# Fitting a helical minibinder to a bacterial VOC family protein

How can a small helical protein cover a greasy surface edged with charges? This site on a bacterial VOC family protein offers aromatic and aliphatic side chains on strands, bordered by proline-containing loops and charged residues. A binder must shield the nonpolar parts from water without crowding them or burying an unpaired charge.

Target sequence: MSFESKDTAAREGKGGGLQINPYLFFNGNCEAAFTYYAEILGGTIVAMLPHEGTPAAEQVPAEWLGKVLHAKLKIGDQFLMASDAPPGRFAPPQGFSVNINIESPQEAERIFEALAKDGKVTMPIGQTFWALRFGMLVDQFGTPWMINCQEAS

Starting binder, 65 residues: QYISLDPKSPDYPFILPFFLFNQFERLDDGEITEEELIAIFKEAFKNSPKQLEAALKMLEIYRKQ

Backbone model:
């Protein structure tokens, strides 16, 4: 007679809530960047809050009032978040990339080309030994991306 | 226990967006009520009346959408 553990029921009742969401900083162009990402990736902007009209308004110069205090972009079940960094606190992103996994080679190429527009291609999109398509770029807003297209497992 | 925010801290510009974002998400998820959110804002901005007023105005606008 097999033994069934109460641990199985407890694990199911503790459903996972862990999410890892990139939080990006921009130097005044966060709204333009997130608007463009929503269009390209088929996402929905669920928050786009300027500094004006918030507690932060008294803490920034007048030209920063229209800049983004917080933005959140939903893509499927995932989120990207961002702000325009406080004046004088911006640093270009380094040492990471936002990786997009896509099953369609046509979508991978479309997204790569759209994100690369007015940016810098660091590895042209093409076939590799592990992927139908792979490419790397830094977009016009300074965000580093990888596009990785593999067949569905 | 509620948190009081210090507008003069060098970390304030980074903390404030996360603080606001988290509270509105908790409201949306039903983790806190509007009355609880108001109490949280009153404590967070207890030494910053203009900032408290702005936070409560954000909540009012948020409710209408």
């Amino acid at each position: 007679m097999s033994f069934e553990s109460k641990d199985t029921a407890a694990r199911e009742g503790k459903g996972g809530g862990l999410q890892i969401n990139p939080y990006l900083f921009f130097n005044g162009n966060c709204e333009a960047a997130f608007t463009y990402y929503a269009e390209i990736l088929g996402g929905t902007i669920v928050a786009m809050l300027p500094h004006e009209g918030t507690p932060a308004a008294e803490q920034v110069p007048a030209e920063w009032l229209g800049k983004v205090l917080h933005a959140k972009l939903k893509i499927g079940d995932q989120f990207l978040m961002a702000s325009d960094a406080p004046p004088g606190r911006f640093a270009p992103p380094q040492g990471f990339s936002v990786n997009i996994n896509i099953e369609s080679p046509q979508e991978a190429e479309r997204i790569f080309e759209a994100l690369a527009k007015d940016g810098k291609v660091t590895m042209p999109i093409g076939q590799t030994f592990w992927a139908l398509r792979f490419g790397m770029l830094v977009d016009q807003f300074g965000t580093p991306w990888m596009i990785n297209c593999q067949e569905a497992s | 226990q509620y948190i009081s925010l210090d507008p003069k801290s060098p970390d304030y510009p980074f903390i404030l967006p996360f603080f606001l974002f988290n509270q509105f998400e908790r409201l949306d998820d039903g983790e806190i009520t509007e009355e609880e959110l108001i109490a949280i804002f009153k404590e967070a901005f207890k030494n910053s009346p203009k900032q408290l007023e702005a936070a409560l105005k954000m909540l009012e606008i948020y409710r209408k959408q």

All structures and binding outcomes here are computer predictions, not measurements. Each design is compared with the baseline, the best binder so far. Changes are always in the binder, and the target's residues are marked as such.

## The middle of helix 1

Problem: Binder Phe18 rests on target Tyr23, while Ala55 grazes target Pro55. With F18W and A55E, how would design 1 fare against the starting binder?

Solution: Likely worse, and no reliable pose emerges. Tryptophan may be too bulky, or glutamate ill suited beside a proline ring; the two effects cannot be separated.

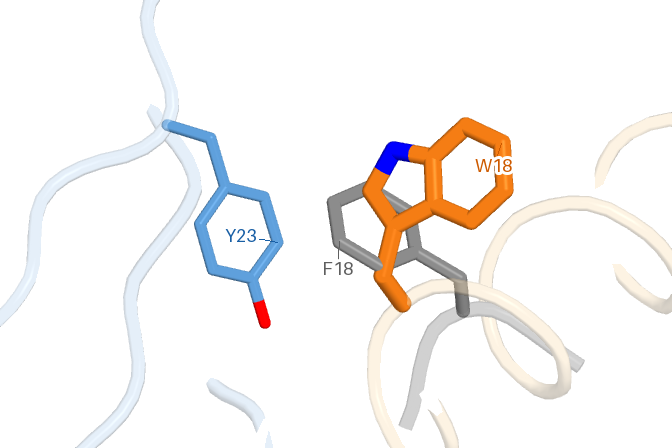
F18W beside target Tyr23, with the old side chain gray, the new one orange and target residues blue. Throughout, dashed lines are the polar contacts of just the one model drawn; the description keeps to bonds found in a majority of the models.

Problem: Binder Tyr12 touches target Gln59; Phe14, target Phe25, Pro86 and Arg89; Leu16, target Pro55 and Ala56; and Phe18, target Tyr23. Do Y12H, F14W, L16F and F18V diminish predicted binding in design 2?

Solution: Yes, and the binder's placement becomes uncertain. Larger rings at 14 and 16 could crowd the interface, but any of the four changes might contribute.

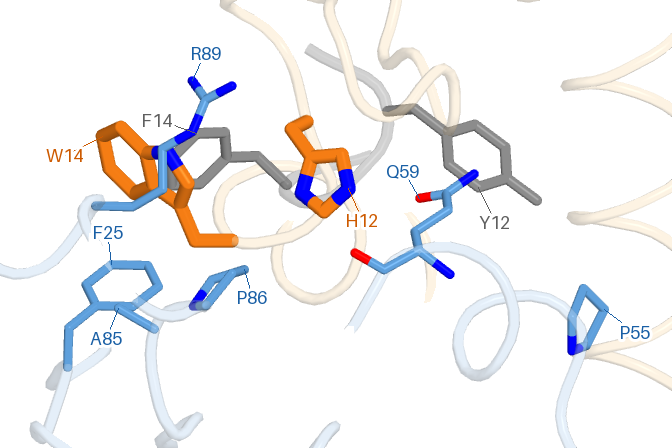
F14W and Y12H near target Phe25, Gln59, Pro86 and Arg89.

Problem: Binder Phe18 contacts target Tyr23, and Glu25 forms a salt bridge with target Lys72. Is design 3, with F18H and E25D, predicted to outperform the baseline?

Solution: No, it is on par, so the baseline stays. Histidine keeps a ring and aspartate a negative charge, but without a dependable pose their contacts are unknown.

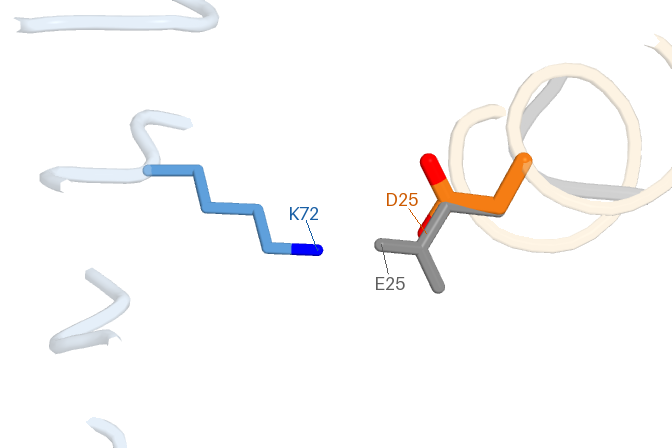
E25D near target Lys72, overlaid on the baseline's pose.

Problem: Binder Leu20 lies against target Pro55, and Phe21 against target His70. Are L20E and F21Q, in design 4, helpful or harmful?

Solution: Harmful, by prediction, with no trustworthy pose. Two hydrophobic contacts turn polar, and shedding water from these side chains probably costs more than the site repays.

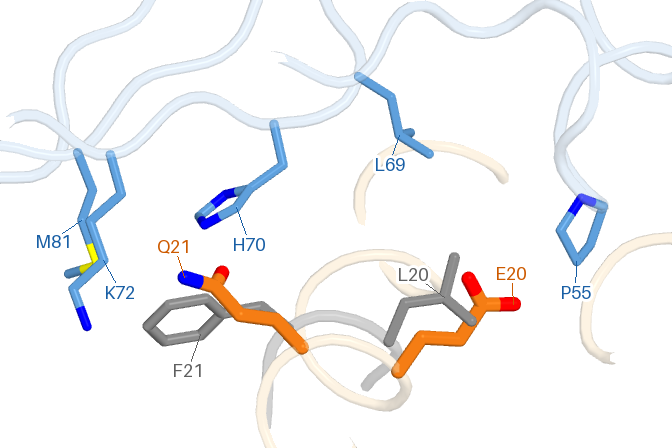
F21Q and L20E near target Pro55, His70 and Lys72, overlaid on the baseline's pose.

Problem: Design 5 replaces the same binder residues, which cover target Pro55 and His70, with L20W and F21L. How would it compare with the baseline?

Solution: Likely worse, and its position is unresolved. Both side chains remain hydrophobic, so shape may matter too: tryptophan needs much more room than leucine.

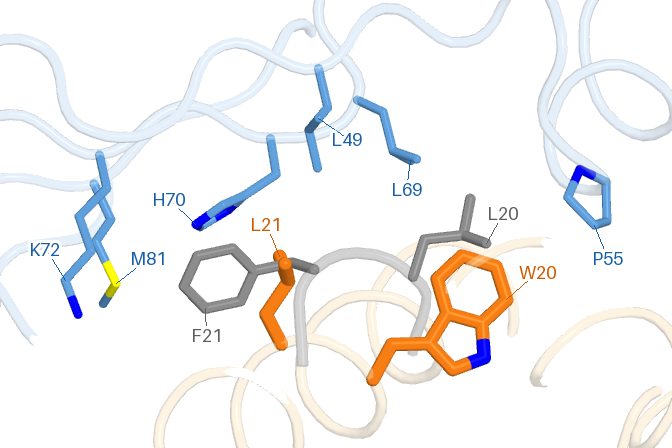
F21L and L20W near target Leu49, Pro55 and His70.

Problem: Binder Phe21 meets target His70, while Asp28 has no lasting partner. Do F21V and D28E weaken predicted binding in design 6?

Solution: No, they enhance it, and this becomes the baseline. The pose shifts, with Val21 still on target His70 and Glu28 brushing target Ser5 and Lys6. A compact valine may let the helix settle differently, while glutamate reaches farther toward the lysine.

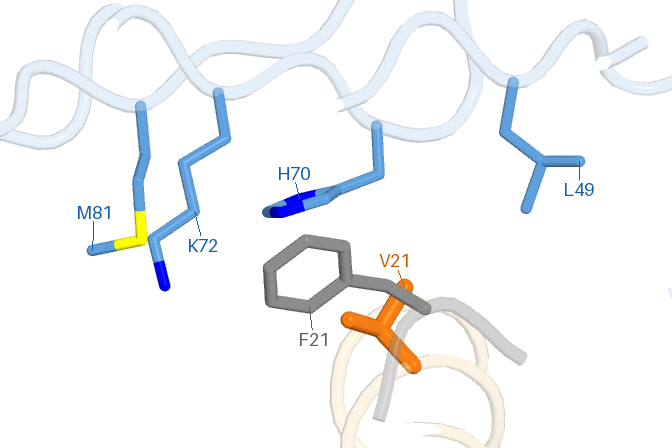
F21V among target Leu49, His70, Lys72 and Met81.

## The first turns of helix 1

Problem: Binder Pro13 touches target Pro86, and Phe18 target Tyr23. Does design 7, with P13L and F18I, beat the baseline?

Solution: It is predicted to, and both changes carry forward. Leu13 spans target Ala56, Gln59 and Pro86, while Ile18 retains target Tyr23. Binder Asp11 gains a salt bridge with target Arg89, and binder Met58 reaches target Leu49. Leucine plausibly fills space that proline leaves empty, although its share of the gain is not isolated.

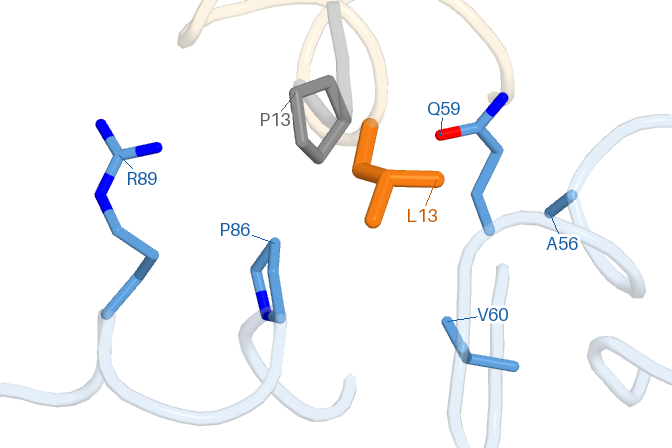
P13L among target Ala56, Gln59, Val60 and Pro86.

Problem: Binder Phe14 contacts target Phe25, Pro86 and Arg89, and Pro17 sits on target Leu69. Do F14I and P17G help or harm design 8?

Solution: They are predicted to help, giving a new baseline. Ile14 keeps target Phe25 and Pro86, and Gly17 just skims target Leu69 and His70. Binder Leu13 adds target Val60 and Leu69, and binder Leu20 adds target Leu49, though binder Ala54 leaves target Thr54. Smaller residues seem to let their neighbours pack more fully.

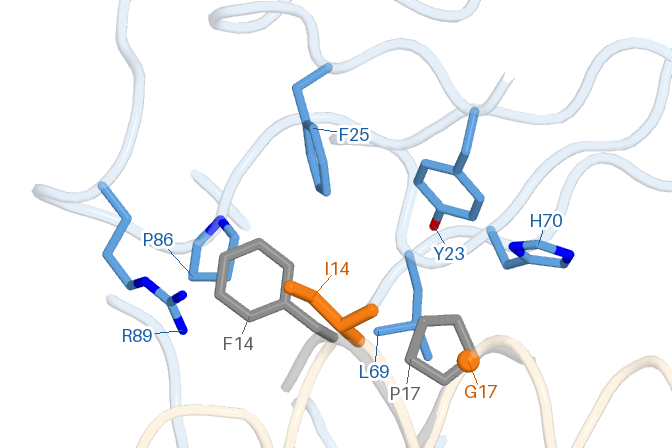
F14I and P17G near target Phe25, Leu69, His70 and Pro86, with the old binder overlaid on the new pose.

Problem: Binder Leu13 now touches target Ala56, Gln59, Val60, Leu69 and Pro86; binder Gln23 makes no stable contact. How would L13F and Q23E fare in design 9?

Solution: Likely on par, and neither is kept. Phe13 adds target His51, and binder Tyr12 hydrogen-bonds to target Pro55's backbone, while Glu23 stays unengaged. However, binder Asp11 loses target Arg89 and binder Ile14 loses target Pro86, so gains and losses may cancel.

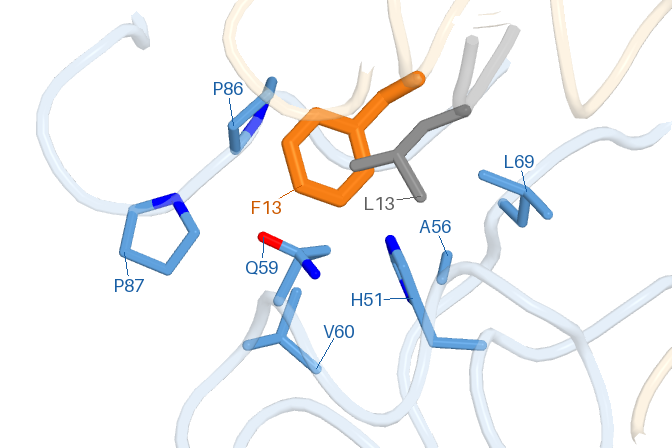
L13F among target His51, Ala56, Val60, Leu69 and Pro86.

Problem: Binder Tyr12 leans on target Gln59, and Gly17 lightly touches target Leu69 and His70. Is predicted binding diminished by Y12F and G17P in design 10?

Solution: Yes. Phe12 adds target Pro55, and Pro17 presses on target Leu69 and His70. Yet binder Leu13 loses target Leu69, and binder Leu20 loses target Leu49 and Thr54. Proline may prop the helix away from the surface, partly reversing design 8.

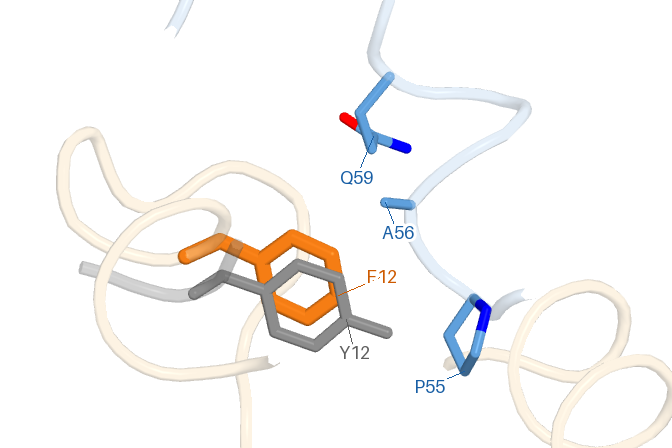
Y12F beside target Pro55, Ala56 and Gln59.

## Outer positions and the contact face

Problem: Neither binder Ser4 nor Lys57 holds a target contact. Is design 11, with S4I and K57R, expected to outperform the baseline?

Solution: Yes, and it becomes the baseline. Neither Ile4 nor Arg57 engages the target, so the contacts do not explain the gain.

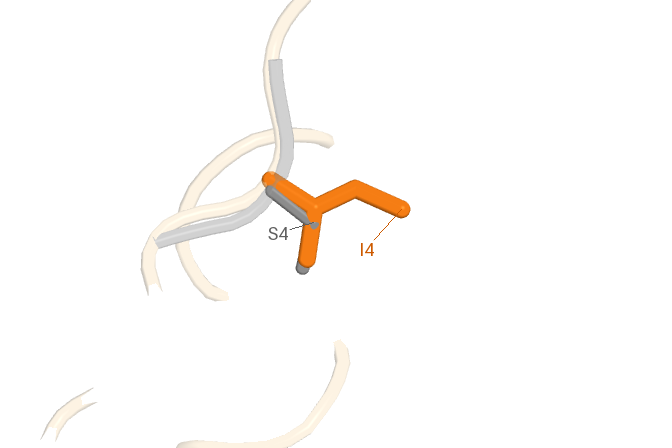
S4I, with the old binder overlaid on the new pose and no target residue close enough to draw.

Problem: Binder Lys8 has no steady partner, and Tyr12 touches target Gln59. Are K8N and Y12F helpful or harmful in design 12?

Solution: Roughly neutral in the prediction, so the baseline stands. Asn8 stays free and Phe12 keeps target Gln59. The tyrosine hydroxyl appears dispensable, which points toward G17P as design 10's liability.

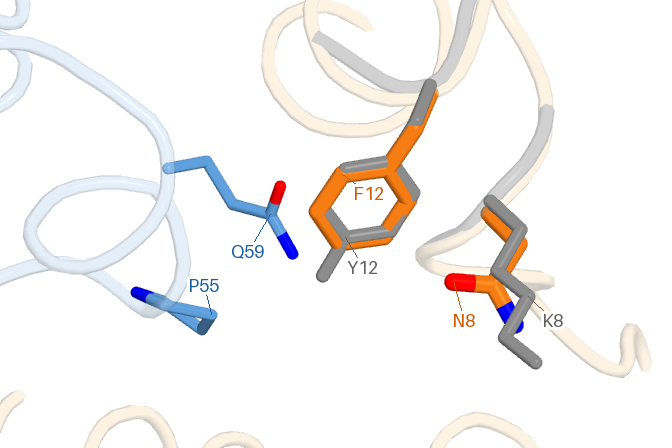
Y12F and K8N, with target Pro55 and Gln59.

Problem: Binder Ile14 covers target Phe25 and Pro86, and Leu20 covers target Leu49 and Thr54. How would design 13 fare with I14R and L20K?

Solution: Likely far worse, with no credible pose. Both changes put long, positively charged side chains against largely nonpolar surfaces, where they would probably lose water without finding a countercharge.

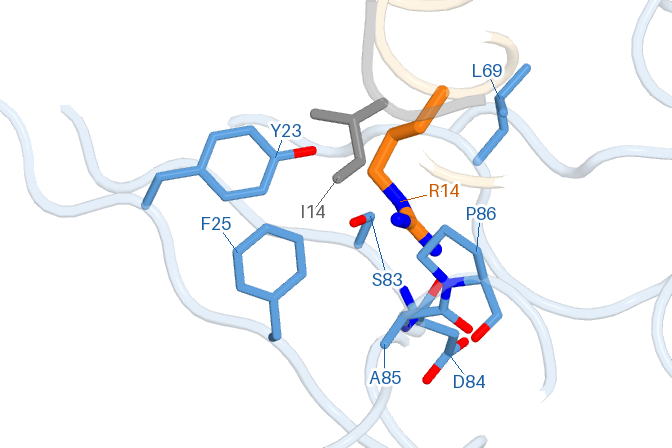
I14R near target Tyr23, Phe25 and Pro86, overlaid on the baseline's pose.

Problem: Binder Pro7 grazes target Gln59, Ile18 contacts target Tyr23, Glu25 meets target Arg11 and Lys72, and Lys50 lies along target Glu58. Do P7L, I18V, E25D and K50A reduce predicted binding in design 14?

Solution: Yes, greatly. Leu7 settles on target Gln59, and Asp25 forms salt bridges with target Arg11 and Lys72. But Val18 only brushes target Tyr23 and His70, Ala50 loses its contact, and binder Leu16 leaves target Leu69. Thinner packing is a plausible cause, though no single change can be blamed.

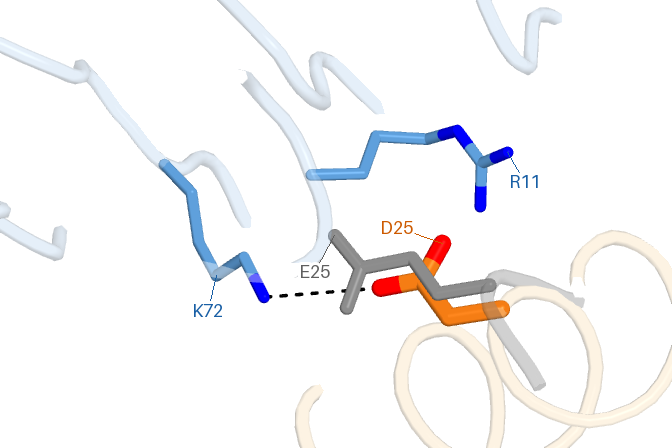
E25D with target Arg11 and Lys72.

Problem: Binder Tyr12 rests on target Gln59, while Ser9, Ile15 and Ala39 have no regular contacts. Does design 15, with S9D, Y12F, I15E and A39E, surpass the baseline?

Solution: It is predicted to, and all four carry forward. Phe12 stays on target Gln59, which binder Leu13 releases, and the new acidic residues find no partners. These contacts leave the gain unexplained; the acids might simply suit water-facing positions.

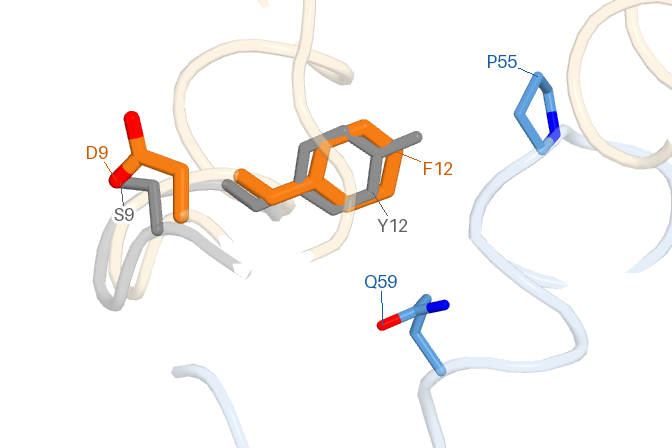
Y12F and S9D, with target Pro55 and Gln59.

## Helix 3 and the flanks of helix 1

Problem: Binder Lys50 just reaches target Glu58, and Ala55 skims target Pro55. Do K50E and A55E help or harm design 16?

Solution: The predicted harm is large. Glu50 loses contact, Glu55 lies against target Pro55, and binder Leu13 lets go of target Val60 and Leu69. Target Glu58 may repel the added negative charge. A55E also appears in design 1, which loses too, but never alone.

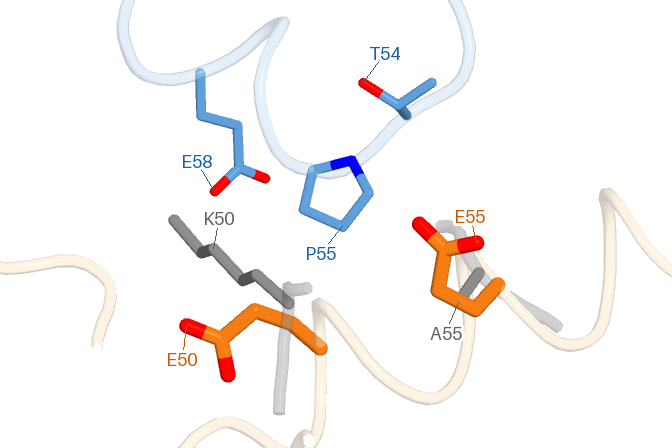
A55E and K50E near target Thr54, Pro55 and Glu58.

Problem: Binder Ile14 sits on target Phe25 and Pro86, and Glu28 forms a salt bridge with target Lys6. How would I14P and E28L fare in design 17?

Solution: Likely far worse. Pro14 holds only target Phe25, and Leu28 trades the salt bridge for a faint touch on target Phe3. Binder Asp29 also loses its hydrogen bond to target Thr8. The helix probably loosens at both ends.

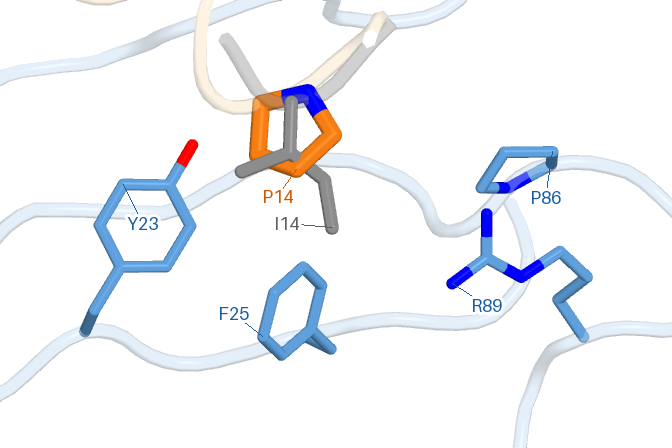
I14P near target Tyr23, Phe25, Pro86 and Arg89.

Problem: Binder Phe12 contacts target Gln59, and Leu16 nestles among target Pro55, Ala56 and Leu69. Is predicted binding diminished by F12L and L16W in design 18?

Solution: Yes, sharply, and no convincing pose remains. As with L16F in design 2, a ring may overfill leucine's space, although losing the ring at 12 could also matter.

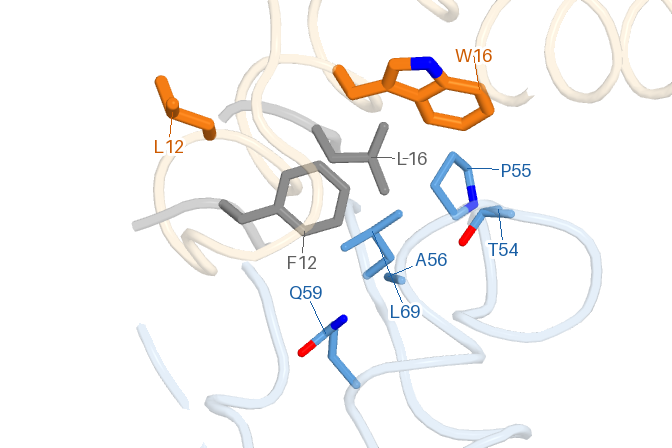
L16W and F12L near target Pro55, Ala56, Gln59 and Leu69.

## What this target wants

Design 15 is the best overall, with a confidently modelled interface and far better predicted binding than the start. It carries S4I, S9D, Y12F, P13L, F14I, I15E, P17G, F18I, F21V, D28E, A39E and K57R.

Final sequence: QYIILDPKDPDFLIELGIFLVNQFERLEDGEITEEELIEIFKEAFKNSPKQLEAALRMLEIYRKQ

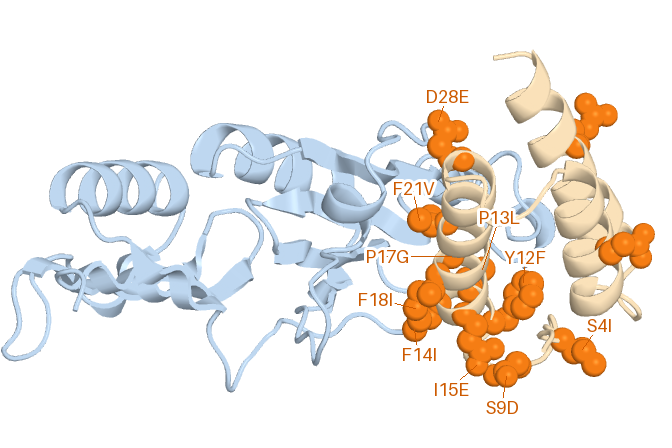
The final complex, with the target pale blue, the binder pale orange and side chains that differ from the start as orange spheres.

The predictions favor a mostly aliphatic face on helix 1. Binder Leu13 fits among target Ala56, Val60, Leu69 and Pro86, where phenylalanine is also tolerated. Binder Ile14 covers target Phe25 and Pro86, Leu16 target Pro55, Ala56 and Leu69, and Ile18 target Tyr23. Binder Leu20 and Val21 share target Leu49, with Val21 also on target His70. Glycine suits position 17, and phenylalanine or tyrosine suits 12.

Around this core, the predictions favor acidic partners for the target's basic residues: binder Asp11 for target Arg89, Glu25 for target Arg11 and Lys72, Glu28 for target Lys6, and Asp29 for target Arg11. Binder Phe45, Gln51 and Ala54 enclose target Pro55.

Changes are only tested in groups, so the cautions are inferences. The predictions discourage charges at binder positions 14 and 20, tryptophan at 14, 16, 18 or 20, proline at 14 or 17, and acids at 50 and 55, near target Glu58 and Pro55.